# Designing a nanobody against RsfS

The target is ribosomal silencing factor RsfS from Mariprofundus erugo.

Target sequence: MAKDQEILEELTTAVVEALEDKKATDLLVIDVRGRCDFTDRFVLASGRSDRQLKALAQSVSEVAHRYTLPAKIEGLDAAEWLLIDLGDLVVHLFLPEVRESFQLERLWAAPAGAKSAL

Starting nanobody, numbered sequentially along the chain: QVQLVESGGGLAKPGGSLRLSCVATGTGFFILVSGWYRQAPGKDRELVAEITSLGDINYADSVKGRFTISRDDAKNAVYLQMSDLKSEDTAVYYCNILVLRKSGDRLGLGDYWGQGTRVTVSS

In silico complex, binder last:
Amino acid sequence: MAKDQEILEELTTAVVEALEDKKATDLLVIDVRGRCDFTDRFVLASGRSDRQLKALAQSVSEVAHRYTLPAKIEGLDAAEWLLIDLGDLVVHLFLPEVRESFQLERLWAAPAGAKSAL
Amino acid sequence: QVQLVESGGGLAKPGGSLRLSCVATGTGFFILVSGWYRQAPGKDRELVAEITSLGDINYADSVKGRFTISRDDAKNAVYLQMSDLKSEDTAVYYCNILVLRKSGDRLGLGDYWGQGTRVTVSS
Repeated sequence: MAKDQEILEELTTAVVEALEDKKATDLLVIDVRGRCDFTDRFVLASGRSDRQLKALAQSVSEVAHRYTLPAKIEGLDAAEWLLIDLGDLVVHLFLPEVRESFQLERLWAAPAGAKSAL
Repeated sequence: QVQLVESGGGLAKPGGSLRLSCVATGTGFFILVSGWYRQAPGKDRELVAEITSLGDINYADSVKGRFTISRDDAKNAVYLQMSDLKSEDTAVYYCNILVLRKSGDRLGLGDYWGQGTRVTVSS
């Protein structure tokens, strides 16, 4: 427990530093233990462009490699929201417009005809 | 797979209260946004209330001050406390969740809807 938490804190610090070095904005770290059953922590960050999002994701992947962790990168919403799965940590990278839309307009994207998923 | 179990609908008098509940069952998901929608006969479905995992809340103007949405992430539950009910609140109420899912080694989004629970407000 203490060693696993220590490693998670070190990984989180390294990820945040990598994101700051690449000029990510609106960084937020969220503890999701007890709220999520597949990871312990989210790191949220914004980039100004698709190119910067990809550079941010690459920097996070390099951190994961240093910790001998697989880094699965998934693109959501036409790759304007990237996820990097590090196991106990999941990194979310957004364009600012998607981050705002995610909180306010995402529910409007649920098409009426698709609501009947079985 | 994620399934939603809704409860708490029924008949109420004007000025009365009801509490809707929606519990998401399954594993490997995290609820990003929870919401309640409603559809009255002859009308389009409309948002009633939503709450994000970050705690941001949005209400339709017609229910502001009367309805309260909340969530319990440990139970994967979302609630709608309805107070000061009016005849205009009569509708079928639908729970909706947007989730981050992990299936195997892949992350993705899932959008799930309840089957609806009827709320009738009449004297």

All structures and binding outcomes here are computed predictions, with no experimental measurements behind them.

## CDR3 and CDR2

Would Leu107Phe, in the binder's CDR3, tighten or loosen the grip on the target?

Prediction: Tighten it. Leucine lies against target Phe38, Leu83, Asp85 and Val90. Phenylalanine keeps these neighbours and adds both packing and a backbone hydrogen bond with target Glu74. The larger ring probably fills this partly hydrophobic patch better. This variant becomes the parent, the design on which further mutations are made.

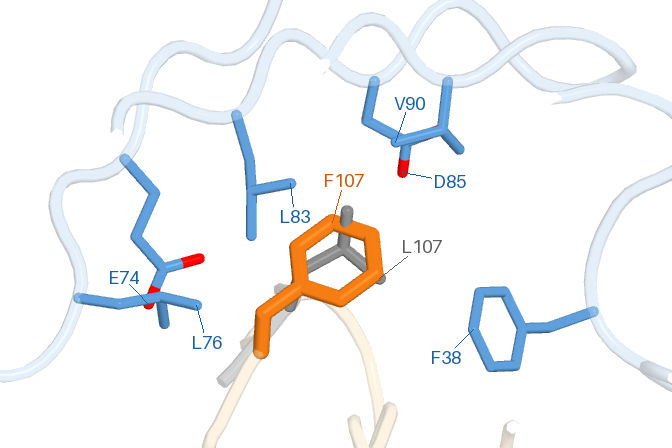
Leu107Phe, with the old side chain gray, the new one orange and target residues blue, including Phe38, Glu74, Leu83 and Val90. Each close-up shows one of several predicted models, with close polar atoms joined by dashes; the discussion ignores those that don't recur across predictions.

Would you keep or drop Ser53Ala/Leu98Phe, which alters CDR2 and CDR3?

Prediction: Keep it; binding improves. Binder residue 53 retains its backbone hydrogen bond to target Arg35, while Phe98 rests against target Phe102 and Arg106, which leucine only grazes. The binder also shifts, bringing its Glu50 against target Arg106 and its Asn58 against target Leu107. The ring's reach may help, though neither mutation is tested alone. Both pass into the new parent.

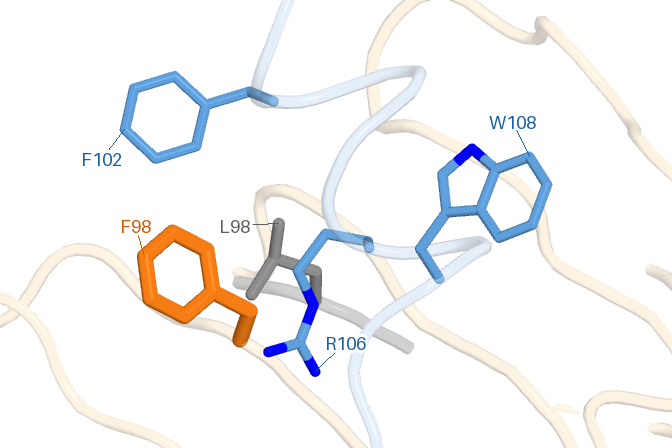
Leu98Phe beside target Phe102, Arg106 and Trp108.

## The CDR1 contacts

What does Phe30Trp/Val33Tyr, in CDR1, do to binding?

Prediction: It impairs binding. Trp30 meets the same target residues as phenylalanine, and Tyr33, like valine, lies against target Arg106. The losses come elsewhere: binder Leu32 leaves target Trp81, binder Asn58 leaves target Leu107, and binder Asn96 loses its hydrogen bond to target Arg106. The added bulk may unsettle the surrounding fit. The parent stays.

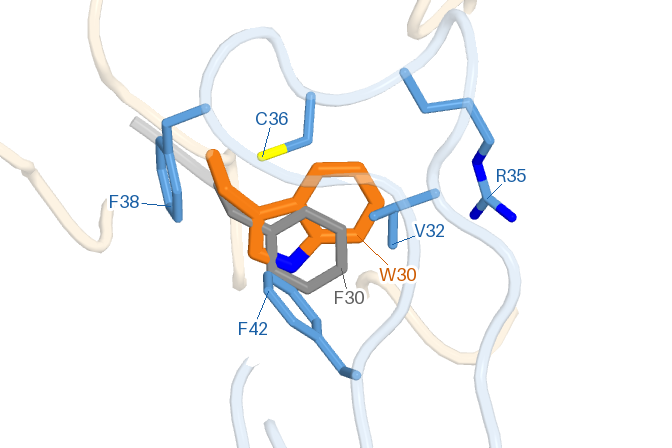
Phe30Trp among target Val32, Arg35, Cys36, Phe38 and Phe42.

## Around CDR2

Would Leu54Lys/Arg106Gly, in CDR2 and CDR3, strengthen or weaken the hold?

Prediction: Weaken it greatly. Binder Leu54 sits on target Leu28 and Ile30, whereas lysine leaves them and only brushes target Arg106. The binder's own residue 106 makes little contact in either form. The binder moves, separating its Leu32 from target Trp81 and its Glu50 from target Arg106. A charge plausibly suits leucine's hydrophobic patch poorly, although glycine could also loosen CDR3. The variant is discarded.

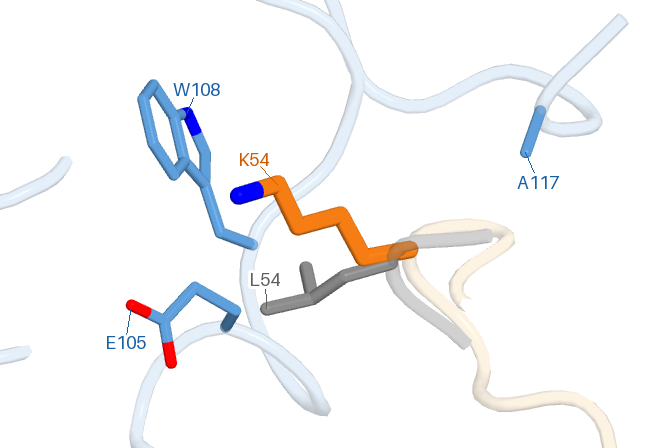
Leu54Lys with target Glu105, Trp108 and Ala117, the old binder laid onto the new pose.

Is Thr52Asn/Asp56Asn, in CDR2, a variant to keep or drop?

Prediction: Keep it; binding strengthens. In the parent, Thr52 contacts target Gln103 and Asp56 scarcely reaches it. Now the binder resettles, and Asn52 hydrogen-bonds to the backbone of target Arg106, Leu107 and Ala109, while Asn56 lies along target Ala109, Ala110 and Pro111. An amide can both donate and accept hydrogen bonds, which likely suits exposed backbone.

Binder Leu32 trades target Trp81 for Trp108, binder Val33 gains target Leu107, and binder Glu50 forms a salt bridge with target Arg106, although binder Asn58 and Asn96 lose contacts. The two mutations share the credit and enter the parent together.

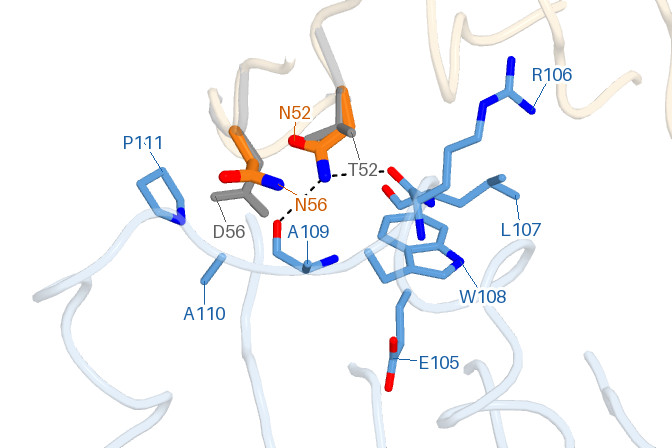
Thr52Asn/Asp56Asn along target Glu105 to Pro111, the old binder laid onto the new pose.

How does Val33Gln/Asn52Ile, spanning CDR1 and CDR2, affect binding?

Prediction: It impairs binding severely. Valine presses on target Arg106 and Leu107, but glutamine merely skims target Gln103. Isoleucine has no polar side-chain group, and the hydrogen bonds of Asn52 vanish. Binder Leu54 gains a contact, while binder Leu32, Glu50 and Asn56 each lose one. Swapping polar and nonpolar character seems to mismatch these sites, so the parent stands.

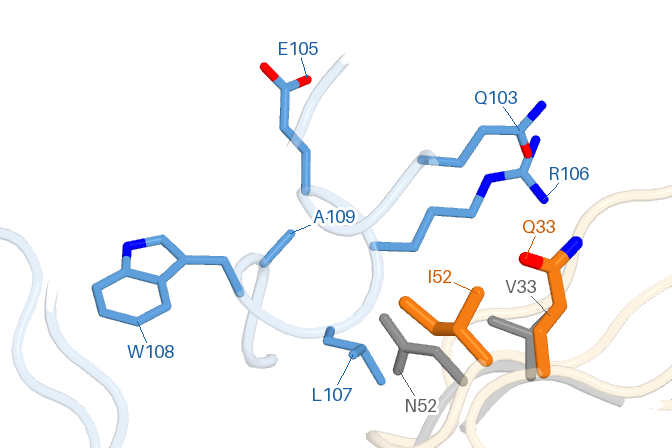
Val33Gln/Asn52Ile near target Gln103, Arg106, Leu107 and Ala109.

Would Asn56Ser/Arg106Lys, in CDR2 and CDR3, tighten or loosen the grip?

Prediction: Neither, likely. The shorter serine keeps target Pro111 but gives up Ala109 and Ala110, suggesting that some of asparagine's packing is dispensable. Binder residue 106 remains positive and only marginally in touch with target Glu74. The parent is retained.

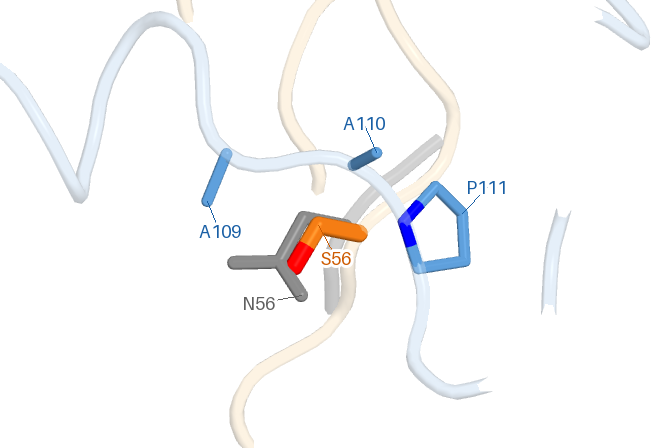
Asn56Ser beside target Ala109, Ala110 and Pro111.

Would you keep or drop Val33Trp/Asn52Val, in CDR1 and CDR2?

Prediction: Drop it; binding suffers. Despite its size, tryptophan only grazes target Phe102 and loses valine's packing against target Arg106 and Leu107. Val52 cannot reproduce asparagine's hydrogen bonds to the target backbone. Small hydrophobic Val33 and polar Asn52 appear well matched to this surface, though changing them together hides their separate contributions.

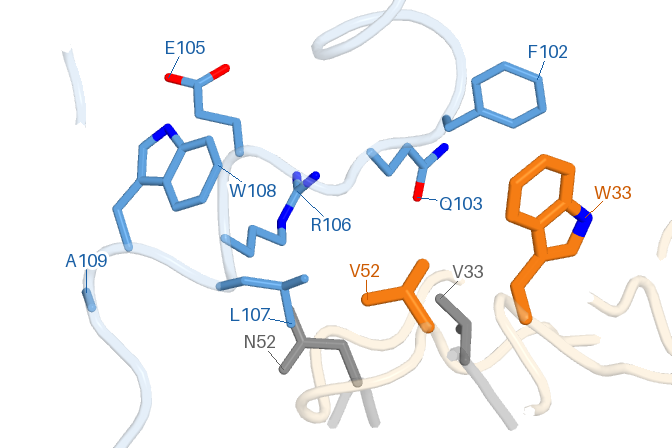
Val33Trp/Asn52Val near target Phe102, Arg106, Leu107 and Ala109.

## The hydrophobic patches and their edges

What does Phe29Tyr/Phe107Val, in CDR1 and CDR3, do to binding?

Prediction: It weakens binding sharply. Either ring at binder position 29 hardly reaches target Asp37 and Phe38. Val107 keeps target Leu83 and Asp85 but loses Phe38, Val90 and Glu74, including the backbone hydrogen bond. Binder Phe98 and Leu100 gain contacts as binder Phe30, Glu50 and Leu109 lose some. Shrinking residue 107 is the likelier cause, though it is not isolated here. Neither mutation is kept.

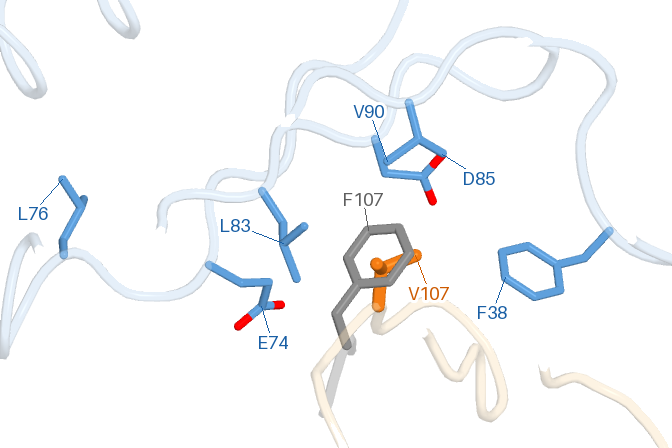
Phe107Val among target Phe38, Glu74, Leu83, Asp85 and Val90.

Would Leu54Gly/Asp105Pro, in CDR2 and CDR3, firm up or loosen the hold?

Prediction: Loosen it considerably. In this parent, Leu54 nestles against target Leu28, Ile30, Trp108 and Ala110, and glycine has no side chain to fill that space. Proline removes the salt bridge between binder Asp105 and target Lys72. Binder Asn52 also loses its bonds to the backbone of target Leu107 and Ala109. Either mutation could be costly, and the parent stays.

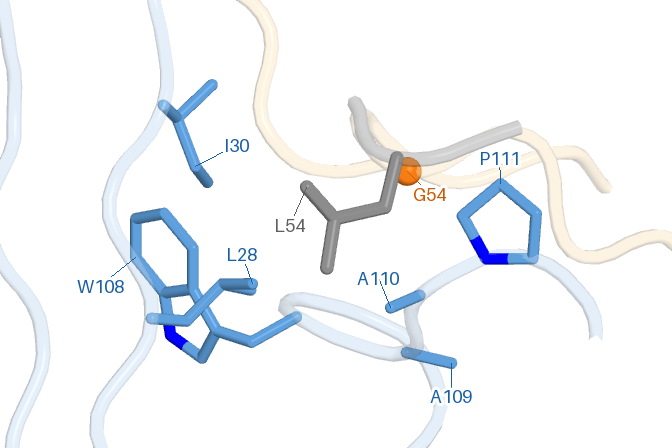
Leu54Gly with target Leu28, Ile30, Trp108 and Ala110.

Should Phe30Leu, alone in CDR1, be kept or dropped?

Prediction: Drop it; binding suffers badly. Phenylalanine contacts target Val32, Arg35, Cys36, Phe38 and Phe42. Leucine keeps all but Val32, and binder Asn56 slips off target Ala110. These modest changes do not fully explain so large a loss. A flat ring may fit beside the target's phenylalanines more closely than a branched chain can.

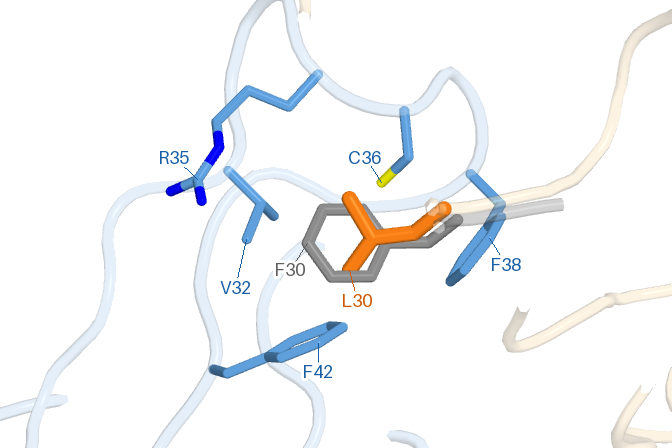
Phe30Leu among target Val32, Arg35, Cys36, Phe38 and Phe42.

How does Phe98Val/Phe107Asp, in CDR3, change binding?

Prediction: It impairs binding greatly. Binder residue 98 exchanges target Leu107 for Phe102, and Asp107 finds no stable partner. A carboxylate is probably unwelcome among hydrophobic residues and beside target Glu74 and Asp85. The binder reorients, gaining contacts through its Leu100 and Gly104 but losing CDR1 contacts with target Asp37, Arg106 and Trp108. The pair is rejected.

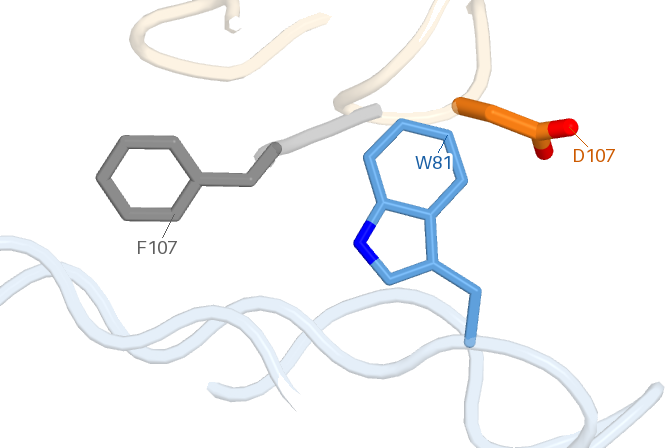
Phe107Asp with target Trp81, the old binder laid onto the new pose.

Would Asn56Phe/Phe107His, in CDR2 and CDR3, tighten or loosen the grip?

Prediction: Loosen it greatly. Phe56 contacts target Trp108 and Ala109, leaving Ala110 and Pro111. His107 keeps the backbone hydrogen bond to target Glu74 and adds another bond to that residue, yet loses target Phe38 and Val90. The polar gain may not repay the lost hydrophobic packing, although Phe56 could share the blame. The parent is unchanged.

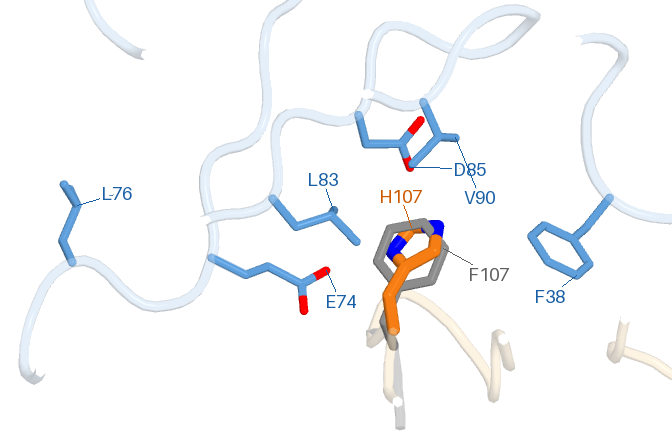
Phe107His among target Phe38, Glu74, Leu83, Asp85 and Val90.

Would you keep or drop Phe29Met/Gly55Leu, in CDR1 and CDR2?

Prediction: Either way; binding hardly shifts. Both binder positions stay at the fringe, 29 near target Asp37 and Phe38, and 55 near target Pro111. New contacts from binder Leu32 and Ala53 may offset those lost by binder Glu50 and Asn56. With no clear gain, the parent remains.

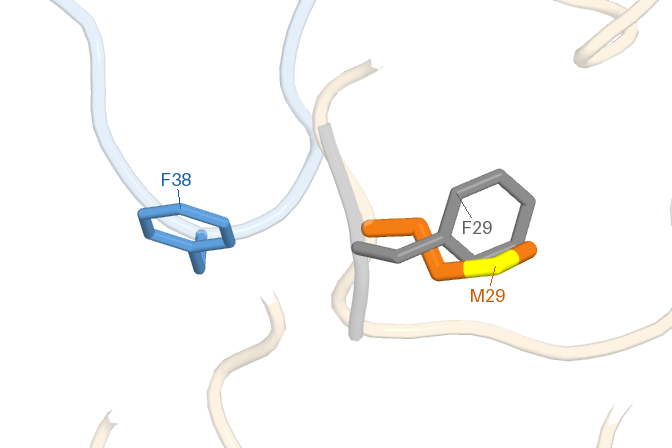
Phe29Met beside target Phe38.

What does Phe107Asn, alone in CDR3, do to binding?

Prediction: It impairs binding. Asparagine holds none of phenylalanine's contacts steadily, and the binder shifts. Its Phe98 finds target Trp81, Phe102 and Leu104, but its Gly28 and Asn52 each lose a hydrogen bond, and its Leu32 leaves target Trp108. This single mutation supports the inference that binder position 107 needs a large hydrophobic side chain. The variant is set aside.

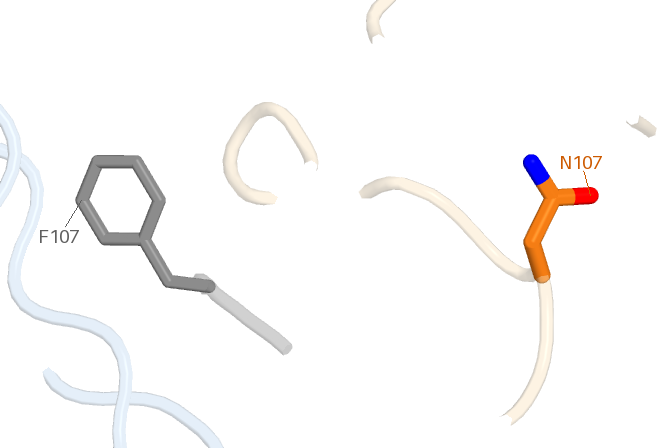
Phe107Asn, the old binder laid onto the new pose, with no target residue close enough to draw.

Would Phe29Trp/Phe30Leu, in CDR1, strengthen or weaken the hold?

Prediction: Weaken it greatly. Trp29, like the phenylalanine it replaces, only skims the target loop around Asp37. Leu30 retains target Arg35, Cys36 and Phe42 but loses Val32 and Phe38. The outcome resembles that of Phe30Leu alone, so a larger ring next door apparently cannot stand in for Phe30. The variant is dropped.

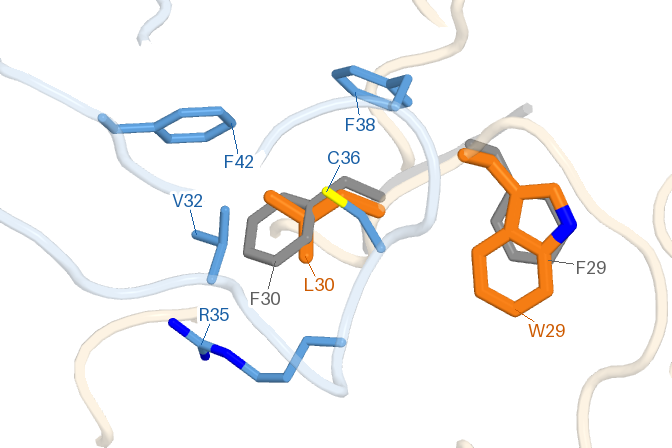
Phe29Trp/Phe30Leu with target Val32, Arg35, Cys36, Phe38 and Phe42.

## The whole interface

The best design carries Thr52Asn/Ser53Ala/Asp56Asn/Leu98Phe/Leu107Phe. It is predicted to bind far better than the starting nanobody, with a confidently modelled interface.

Final sequence: QVQLVESGGGLAKPGGSLRLSCVATGTGFFILVSGWYRQAPGKDRELVAEINALGNINYADSVKGRFTISRDDAKNAVYLQMSDLKSEDTAVYYCNIFVLRKSGDRFGLGDYWGQGTRVTVSS

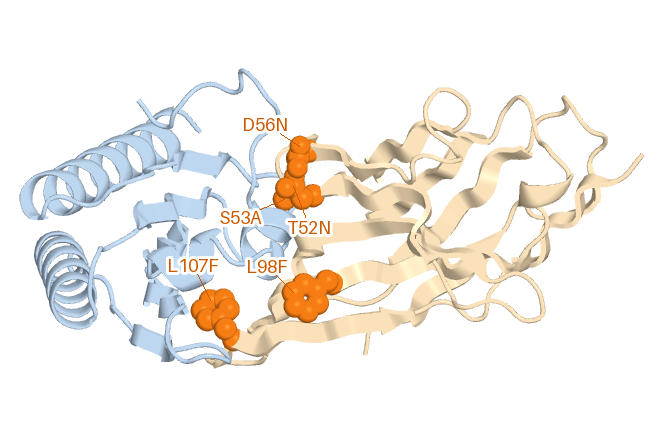
The final complex, with the target pale blue, the binder pale orange and side chains that differ from the start as orange spheres.

The predictions favor phenylalanine at binder positions 30 and 107, both against target Phe38. The first also reaches target Val32 and Phe42, and the second target Leu83 and Val90. Single mutations support both choices, and leucine does less well at each.

From paired mutations, and so less certainly, they favor a binder that wraps target Arg106 to Pro111. That means a small hydrophobic Val33, an Asn52 amide that bonds to the target backbone, a hydrophobic Leu54 that also covers target Leu28 and Ile30, and an aromatic Phe98. Modelled salt bridges join binder Glu50, Asp73, Lys102 and Asp105 to target Arg106, Arg35, Asp85 and Lys72, respectively.

Binder positions 29, 55, 56 and 106 appear to tolerate some change. The predictions argue against small or polar residues at binder position 107, losing the ring at 30, larger side chains at 33, hydrophobic replacements at 52, and lysine or glycine at 54.